# Changing an antibody Fv against a Mesorhizobium response regulatory domain

Our target was a response regulatory domain-containing protein from Mesorhizobium, possibly just one domain of it.

Target sequence: MPHLLDGLRILVLEDEFLIAMDVEQLCRDHGAGEVVVARDLAEIDGGKVATQFDAAIVDLMLGGTSTLEFAAGLRETGVPFVFASGYSDADEIKASFPGVRLVTKPYSGEDLVEAVAMAYGRGSPG

Starting antibody Fv: VH: QVQLVQSGAEVKKPGASVKVSCKAFGYDFLYYQIHWVRQAPGQGLEWVGWIHPRNGRTNYAQKFQGRVTMTRDTSISTAYMELSRLRSDDTAVYYCARIDPNYDQDLIWGQGTMVTVSS VL: DIQMTQSPSSVSASVGDRVTIACRASESIDDFLNWYQQRPGKAPQLLIYAADYLASGVPSRFSGSGSGTDFTLTINSLQPEDFATYYCQQDYYPPYTFGGGTKLEIK

Modelled complex:
């Protein structure tokens, strides 16, 4: 399990400060080469995500703004991503993004890391 | 039109290596993984591995680890799969495929490359 | 590795029939299950992804169901062009293994 994210460049969209810090540290603890946290969609040049990041972790709502359009942009440019969101959001996410992984809050750090690794195409630890 | 065009058929002896090419047309080669899948005559499909063209990262099925090398040349939008120490059970059609992990873009297959390994 | 087991290995059917094909994963793959159709001499074509979503351009007579370990492909009102081999594949985590295939033959 250690180093499942080894060398990956991860974008994290999360507006809750403590959650964002925990996710950033979790990714780094599992080998991520770079982690960038954005708390607002205005912080990100959507046209450059595919060149700057290997994968993304996306909350459905970011500061009261839906990330669905942003996630559609990730989908259109082939950026692997996972949703990390509340259980009540699961039906909407599945309907809008079939085949994209959802990690429901509250989640274990291992569940989130595994989901990101699988979205990128790395194996699950046995 | 979006397509993948593979190199022609190969006949090899046991112990040799083969390198199959897969050239992409009609889309941004850097955005999507190229997967390699093979099919022995009369048999099912077997996943070999993937390469991400932007950064060259790879993932190989354990069965092929140590014998397969996947590379790409981004200047000509071409992916390659090299399989070494060939044996008769490596005889198969080898396909490349563009796969969108998010299922937004259609899955596109190359036409296949027959590799025959015989003494 | 996740083992994918398909049954039956072959089926004979007539135009207009309803056909079902089963696929079982050796461990839970959630809904990360694809179905492919392969006509003789051609590359495979994606029919269904995420267990039950039809790929672009696939006729509605095809449907998928299941989650976890047990999955089914159903073809309603079989047409002449549907005589082919069908494969399931998990894309939950690599290696992205395929089932052994089901050959659908004209009766």
């Amino acid at each position: 399990m250690p180093h499942l994210l080894d060398g990956l460049r991860i974008l994290v969209l999360e507006d809750e400060f403590l959650i964002a810090m925990d996710v950033e540290q979790l990714c780094r603890d599992h080998g991520a080469g770079e982690v960038v946290v954005a708390r607002d969609l205005a912080e990100i040049d959507g046209g450059k995500v595919a060149t700057q990041f290997d994968a993304a972790i996306v909350d459905l709502m970011l500061g009261g703004t839906s990330t669905l359009e942003f996630a559609a942009g990730l989908r259109e440019t082939g950026v692997p991503f996972v949703f990390a969101s509340g259980y009540s959001d699961a039906d909407e996410i599945k309907a809008s993004f079939p085949g994209v992984r959802l990690v429901t809050k509250p989640y274990s750090g291992e569940d989130l890391v595994e989901a990101v690794a699988m979205a990128y195409g790395r194996g699950s630890p046995g | 039109q979006v397509q993948l065009v593979q190199s022609g058929a190969e006949v090899k002896k046991p112990g040799a290596s083969v390198k199959v090419s897969c050239k992409a047309f009609g889309y941004d080669f850097l955005y999507y993984q190229i997967h390699w899948v093979r099919q022995a005559p009369g048999q099912g499909l077997e996943w070999v591995g993937w390469i991400h063209p932007r950064n060259g990262r790879t993932n190989y099925a354990q069965k092929f680890q140590g014998r397969v090398t996947m590379t790409r040349d981004t200047s000509i939008s071409t992916a390659y799969m090299e399989l070494s120490r060939l044996r008769s059970d490596d005889t198969a059609v080898y396909y490349c495929a563009r796969i969108d992990p998010n299922y937004d873009q259609d899955l596109i297959w190359g036409q296949g490359t027959m590799v025959t390994v015989s003494s | 590795d996740i083992q994918m087991t398909q049954s039956p290995s072959s089926v004979s059917a007539s135009v207009g029939d309803r056909v079902t094909i089963a696929c079982r994963a050796s461990e839970s793959i959630d809904d990360f299950l694809n179905w492919y159709q392969q006509r003789p001499g051609k590359a495979p074509q994606l029919l269904i992804y995420a267990a039950d979503y039809l790929a672009s351009g696939v006729p509605s007579r095809f449907s998928g169901s299941g989650s976890g370990t047990d999955f089914t492909l159903t073809i309603n009102s079989l047409q002449p062009e549907d005589f082919a081999t069908y494969y399931c594949q998990q894309d939950y985590y690599p290696p992205y293994t395929f089932g052994g295939g089901t050959k659908l033959e004209i009766k």

The site combined helices and loops, notably target residues R75 to F81, P98 to R101, and M118 to P125. At the start, the heavy chain covered the first stretch and surrounded target Y120, while the light chain met the second and much of the third. Numbering is sequential along each chain, rather than by an antibody scheme. All the structures and binding outcomes here came from a model; none was measured.

## Light-chain F32Q

With light-chain F32Q, predicted affinity fell sharply. The phenylalanine had rested against target G99 and R101, and the glutamine variant could not be placed reliably, so its contacts were unknown. The starting Fv remained the working design.

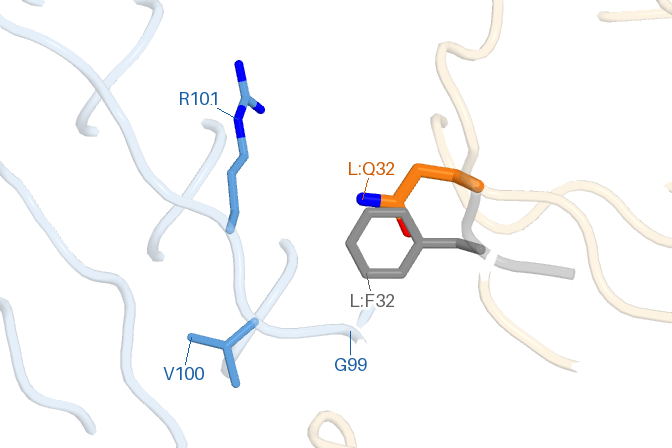
Light-chain F32Q is shown with the old side chain gray, the new one orange, and target G99, V100 and R101 blue. Each close-up shows one of several predicted models, with close polar atoms joined by dashes; a bond that most other predictions lack is treated as absent in the text.

## Light-chain F32W

Light-chain F32W was far less likely to bind, by the model, and was dropped. Again there was no trustworthy structure to inspect, but the result suggested that aromatic character alone was not enough beside target G99 and R101.

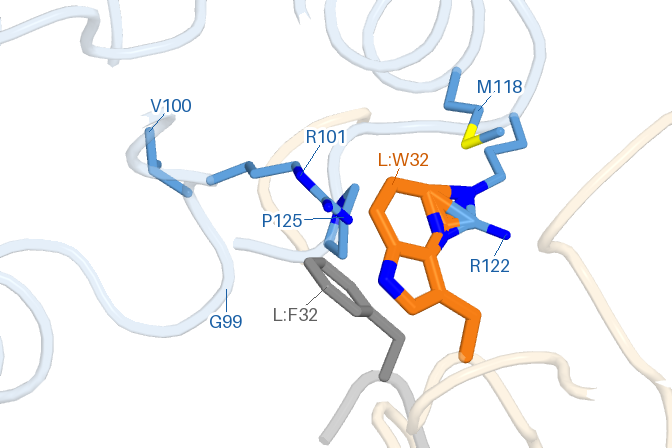
Light-chain F32W is shown with target G99, R101, M118 and nearby residues.

## Light-chain P94T

Light-chain P94T was predicted to stabilize the complex. Proline had lain against target G121, R122 and G123; threonine stayed against G121 and R122 and hydrogen-bonded to the G123 backbone. Proline cannot donate a hydrogen bond, so threonine plausibly suited this loop better.

Elsewhere, heavy-chain R57 gained a salt bridge to target D54, while heavy-chain N55 lost its bond to target Y120. This variant became the working design.

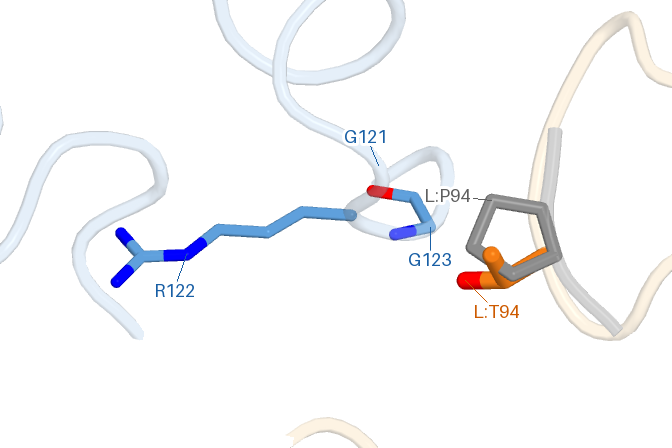
Light-chain P94T is shown beside target G121, R122 and G123.

## Light-chain Y92F

Light-chain Y92F left predicted affinity about level and was not kept. Both residues contacted target M118 and bonded to target R101 through their own backbone, so the tyrosine hydroxyl appeared to add little.

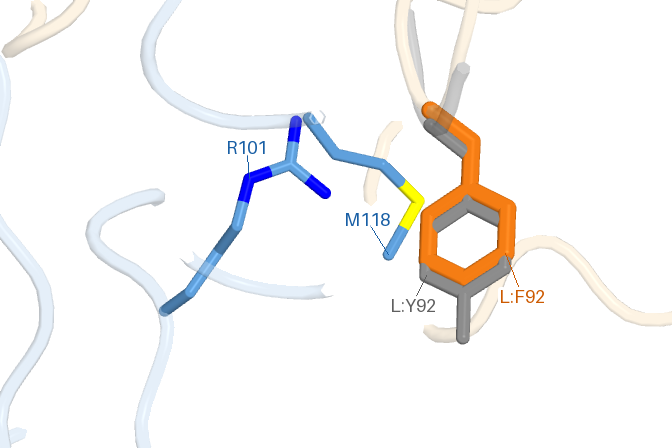
Light-chain Y92F is shown with target R101 and M118.

## Heavy-chain Y31K and light-chain Y53E

Together, heavy-chain Y31K and light-chain Y53E came out behind the working design in the prediction. The lysine still met target T77 and the glutamate still met target P98, but the hydrogen bond from light-chain 53 to the target K94 backbone disappeared. Losing that bond or either ring could have mattered. Neither change was kept.

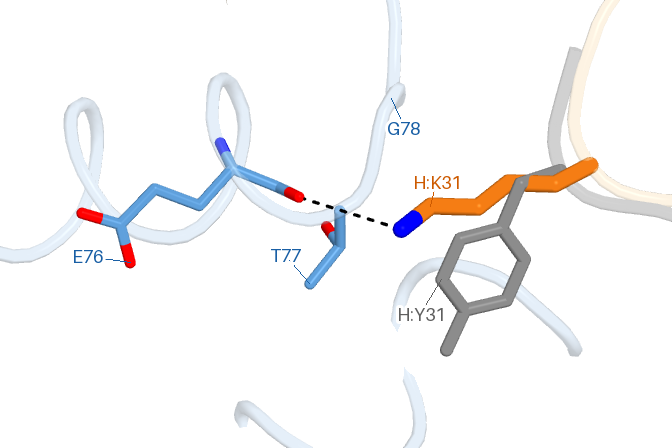
Heavy-chain Y31K is shown near target E76, T77 and G78.

## Light-chain F32T

The light-chain F32T variant was expected to be a weaker binder and was set aside. Where phenylalanine had covered target G99 and R101, threonine only grazed R101, and light-chain Y92 lost its backbone bond to that arginine. Taken with glutamine and tryptophan, this suggested a preference for a nonpolar ring of moderate size.

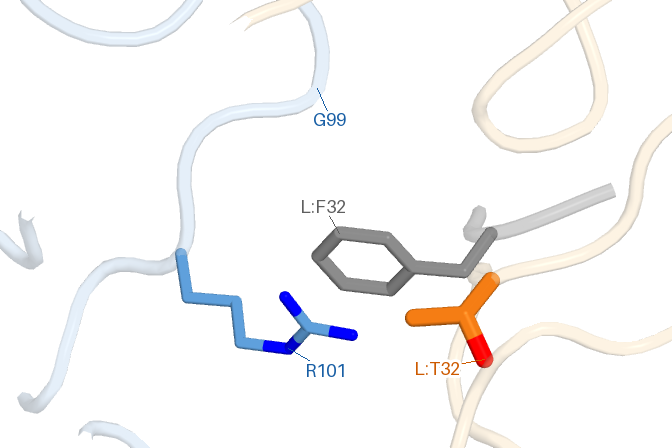
Light-chain F32T is shown with target G99 and R101.

## Heavy-chain R57H and light-chain Y92G

With heavy-chain R57H and light-chain Y92G, predicted affinity rose. The arginine had bonded to the target G7 backbone and paired with target D54, but it also sat near the positive target R122. Histidine instead hydrogen-bonded to target Y120, as heavy-chain N55 now did again.

The glycine gave up the backbone bond to target R101 and only brushed target M118 and G123, while light-chain F32 picked up M118. Relief of charge repulsion was one plausible benefit, though the two changes could not be separated. Both entered the working design.

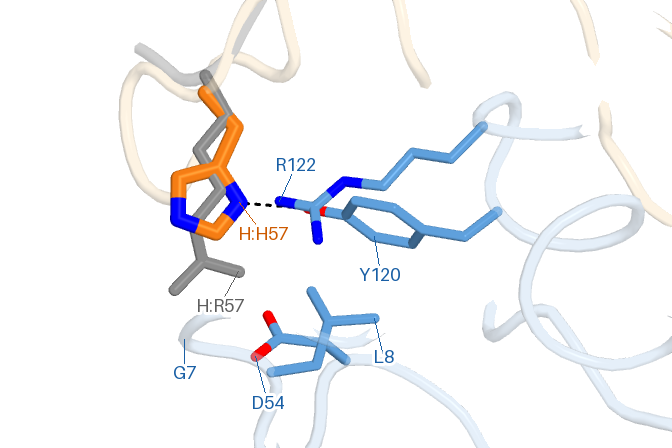
Heavy-chain R57H is shown among target G7, L8, D54, Y120 and R122.

## Heavy-chain W50L

Heavy-chain W50L was predicted to destabilize the complex, so tryptophan stayed. Its ring had pressed against target Y120 and G121 and hydrogen-bonded to the G121 backbone. Leucine, smaller and without a side-chain donor, scarcely reached G121. New contacts between heavy-chain H52 and target Y120 apparently did not compensate.

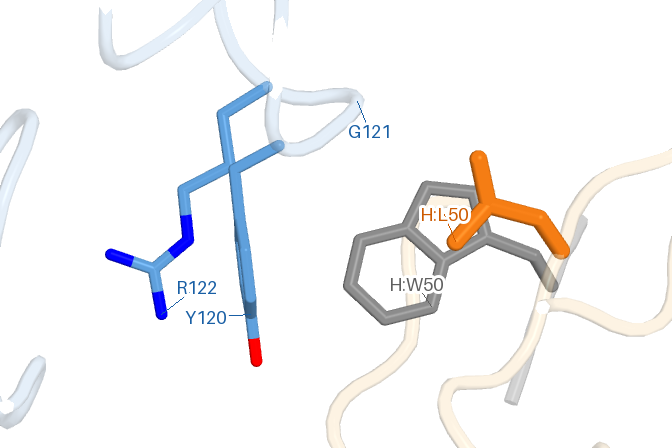
Heavy-chain W50L is shown beside target Y120, G121 and R122.

## Light-chain Y96Q

Light-chain Y96Q came out behind in the prediction and was discarded. Tyrosine had only skimmed target M118, G121 and R122, and glutamine made no lasting contact. Such faint contacts did not readily explain the loss.

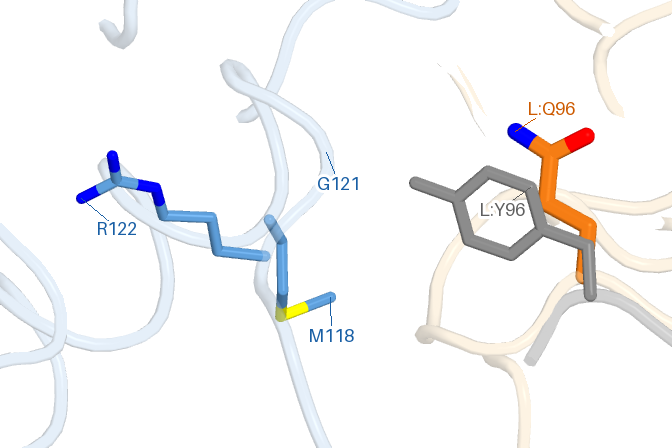
Light-chain Y96Q is shown with target M118, G121 and R122.

## Heavy-chain D100W and light-chain Y93M

Combining heavy-chain D100W with light-chain Y93M made the Fv less likely to bind, by the model. Aspartate had hardly reached the target, whereas tryptophan lay against target G78, V79 and P80. However, heavy-chain N102 lost its hold on target V79 and F81, and methionine kept little of the tyrosine's spread across target M118 and G123 to P125. Either loss might have outweighed the added surface, and the working design stood.

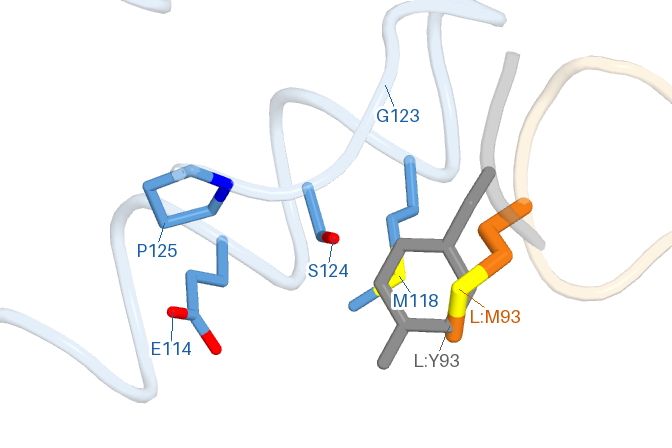
Light-chain Y93M is shown with target E114, M118 and G123 to P125.

## Heavy-chain D28T and Y31N

The variant carrying heavy-chain D28T and Y31N was expected to be a stronger binder. Asparagine kept the tyrosine's contact with target T77 and added a hydrogen bond to its backbone, while heavy-chain 28 had no persistent target contact before or after. Heavy-chain H52 also settled against target Y120, and heavy-chain H57 against target G7. The new bond offered a possible explanation, but neither change was tested alone. Both were carried forward.

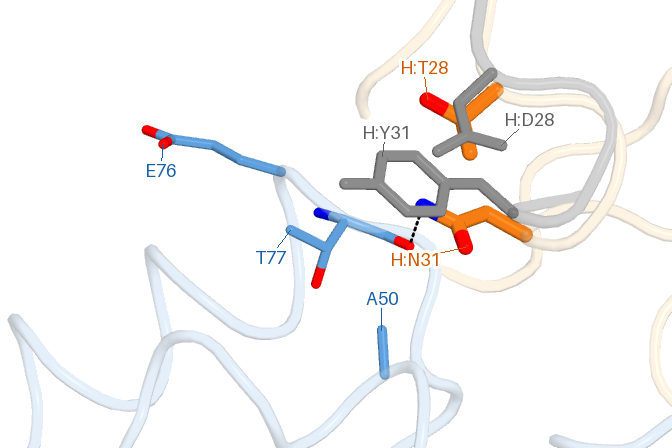
Heavy-chain Y31N and D28T are shown with target A50, E76 and T77.

## Heavy-chain R54F

After heavy-chain R54F, predicted affinity fell, and arginine was retained. Phenylalanine removed a positive charge near target R9 and leaned on target R9 and T51, but it lost the arginine's hydrogen bond to the target A50 backbone. That bond may have been worth more than relief from repulsion.

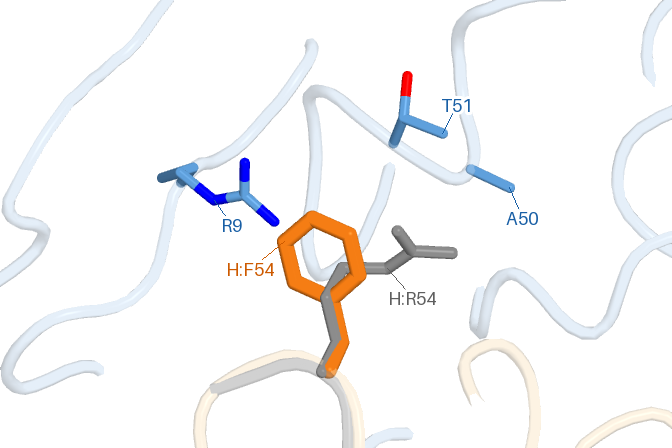
Heavy-chain R54F is shown near target R9, A50 and T51.

## Heavy-chain N55S

Heavy-chain N55S came out roughly even in the prediction and was not adopted. Asparagine had hydrogen-bonded to target D54 and Y120, which the shorter serine hardly reached. Heavy-chain H57 traded its own hydrogen bonds for close contact with target Y120, so this polar network seemed replaceable.

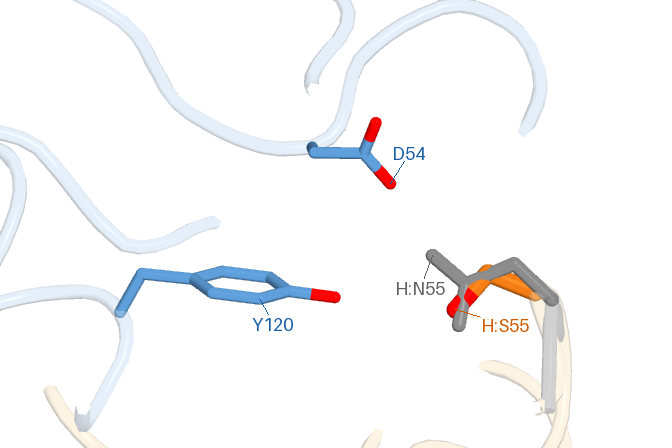
Heavy-chain N55S is shown with target D54 and Y120.

## Heavy-chain W50Y and light-chain Y93K

Heavy-chain W50Y with light-chain Y93K was predicted to destabilize the complex severely, and both were dropped. The new tyrosine bonded to the target Y120 and G121 backbones but lacked tryptophan's snug fit against Y120. Lysine kept target M118 while losing G123 to P125, and light-chain T94 lost its backbone-to-backbone bond with target G123. Reduced aromatic coverage from both chains may have loosened the grip on this stretch.

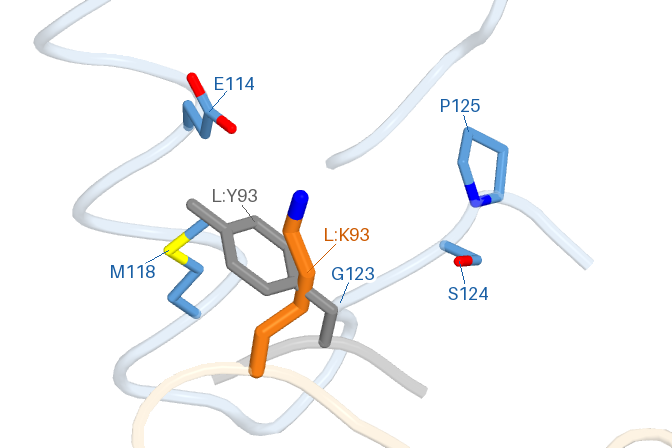
Light-chain Y93K is shown beside target E114, M118 and G123 to P125.

## Heavy-chain Q33F and light-chain Y93T

With heavy-chain Q33F and light-chain Y93T, predicted affinity was essentially unchanged, so the working design stood. Phenylalanine exchanged the glutamine's bond to the target Y120 backbone for contact with target P80 and Y120. Threonine surrendered most of the tyrosine's contacts, only grazing target G123 and S124. Gains on one chain may have offset losses on the other.

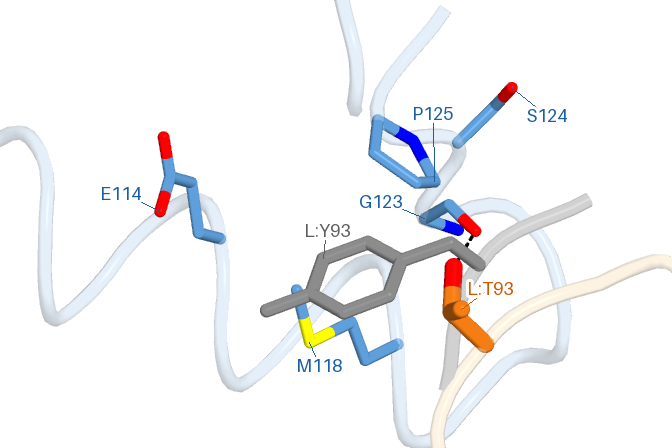
Light-chain Y93T is shown near target E114, M118 and G123 to P125.

## Heavy-chain Y103D and light-chain Y96L

Heavy-chain Y103D plus light-chain Y96L gave what was expected to be a weaker binder, and the pair was not kept. The heavy-chain tyrosine had rested on target G99, and the light-chain one had brushed target M118 and G121; neither replacement engaged the target consistently. Heavy-chain D104 also lost its salt bridge to target R75, which may have contributed.

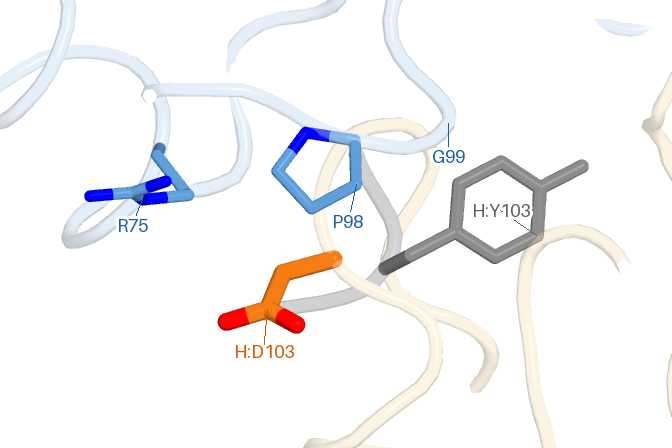
Heavy-chain Y103D is shown with target R75, P98 and G99.

## Heavy-chain R54P and D104P

Heavy-chain R54P and D104P together came out far behind in the prediction and were rejected. Arginine had engaged target A50 and T51, and aspartate had formed the salt bridge with target R75. Neither proline held on to the target. Those losses probably mattered, and proline may also have constrained the loops unfavorably.

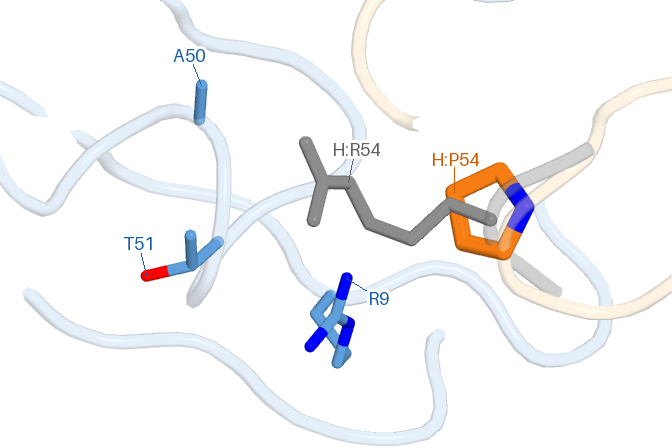
Heavy-chain R54P is shown beside target R9, A50 and T51.

## The design with heavy-chain D28T, Y31N and R57H and light-chain Y92G and P94T

The best design overall carried these five changes. It was expected to be a much stronger binder than the starting Fv, and its interface was modelled with confidence.

Final sequence: VH: QVQLVQSGAEVKKPGASVKVSCKAFGYTFLNYQIHWVRQAPGQGLEWVGWIHPRNGHTNYAQKFQGRVTMTRDTSISTAYMELSRLRSDDTAVYYCARIDPNYDQDLIWGQGTMVTVSS VL: DIQMTQSPSSVSASVGDRVTIACRASESIDDFLNWYQQRPGKAPQLLIYAADYLASGVPSRFSGSGSGTDFTLTINSLQPEDFATYYCQQDGYTPYTFGGGTKLEIK

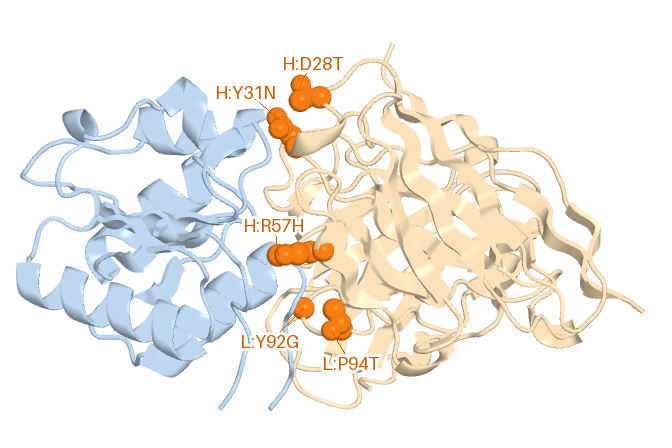
The whole final complex is shown with the target pale blue, the binder pale orange, and side chains that differ from the start as orange spheres.

So what did this target want? The predictions favored particular aromatic side chains: heavy-chain W50 against target Y120 and G121, and light-chain F32 against target R101 and M118. Light-chain Y96 was also preferred to glutamine despite its faint contacts. Light-chain Y93 covered the target's tail, although it was only changed in pairs, one of which was neutral.

They also favored hydrogen-bond donors facing the target backbone: light-chain T94 at target G123, heavy-chain R54 at target A50 and, within a paired change, heavy-chain N31 at target T77. Other pairs pointed more tentatively to histidine over arginine at heavy-chain 57, near target R122, and to an acidic heavy-chain 104 opposite target R75.

Light-chain 92 and heavy-chain 55 tolerated smaller residues. What the predictions discouraged was a polar or bulkier replacement at light-chain 32, giving up tryptophan at heavy-chain 50, or exchanging the polar contacts of heavy-chain 54 and 104 for prolines.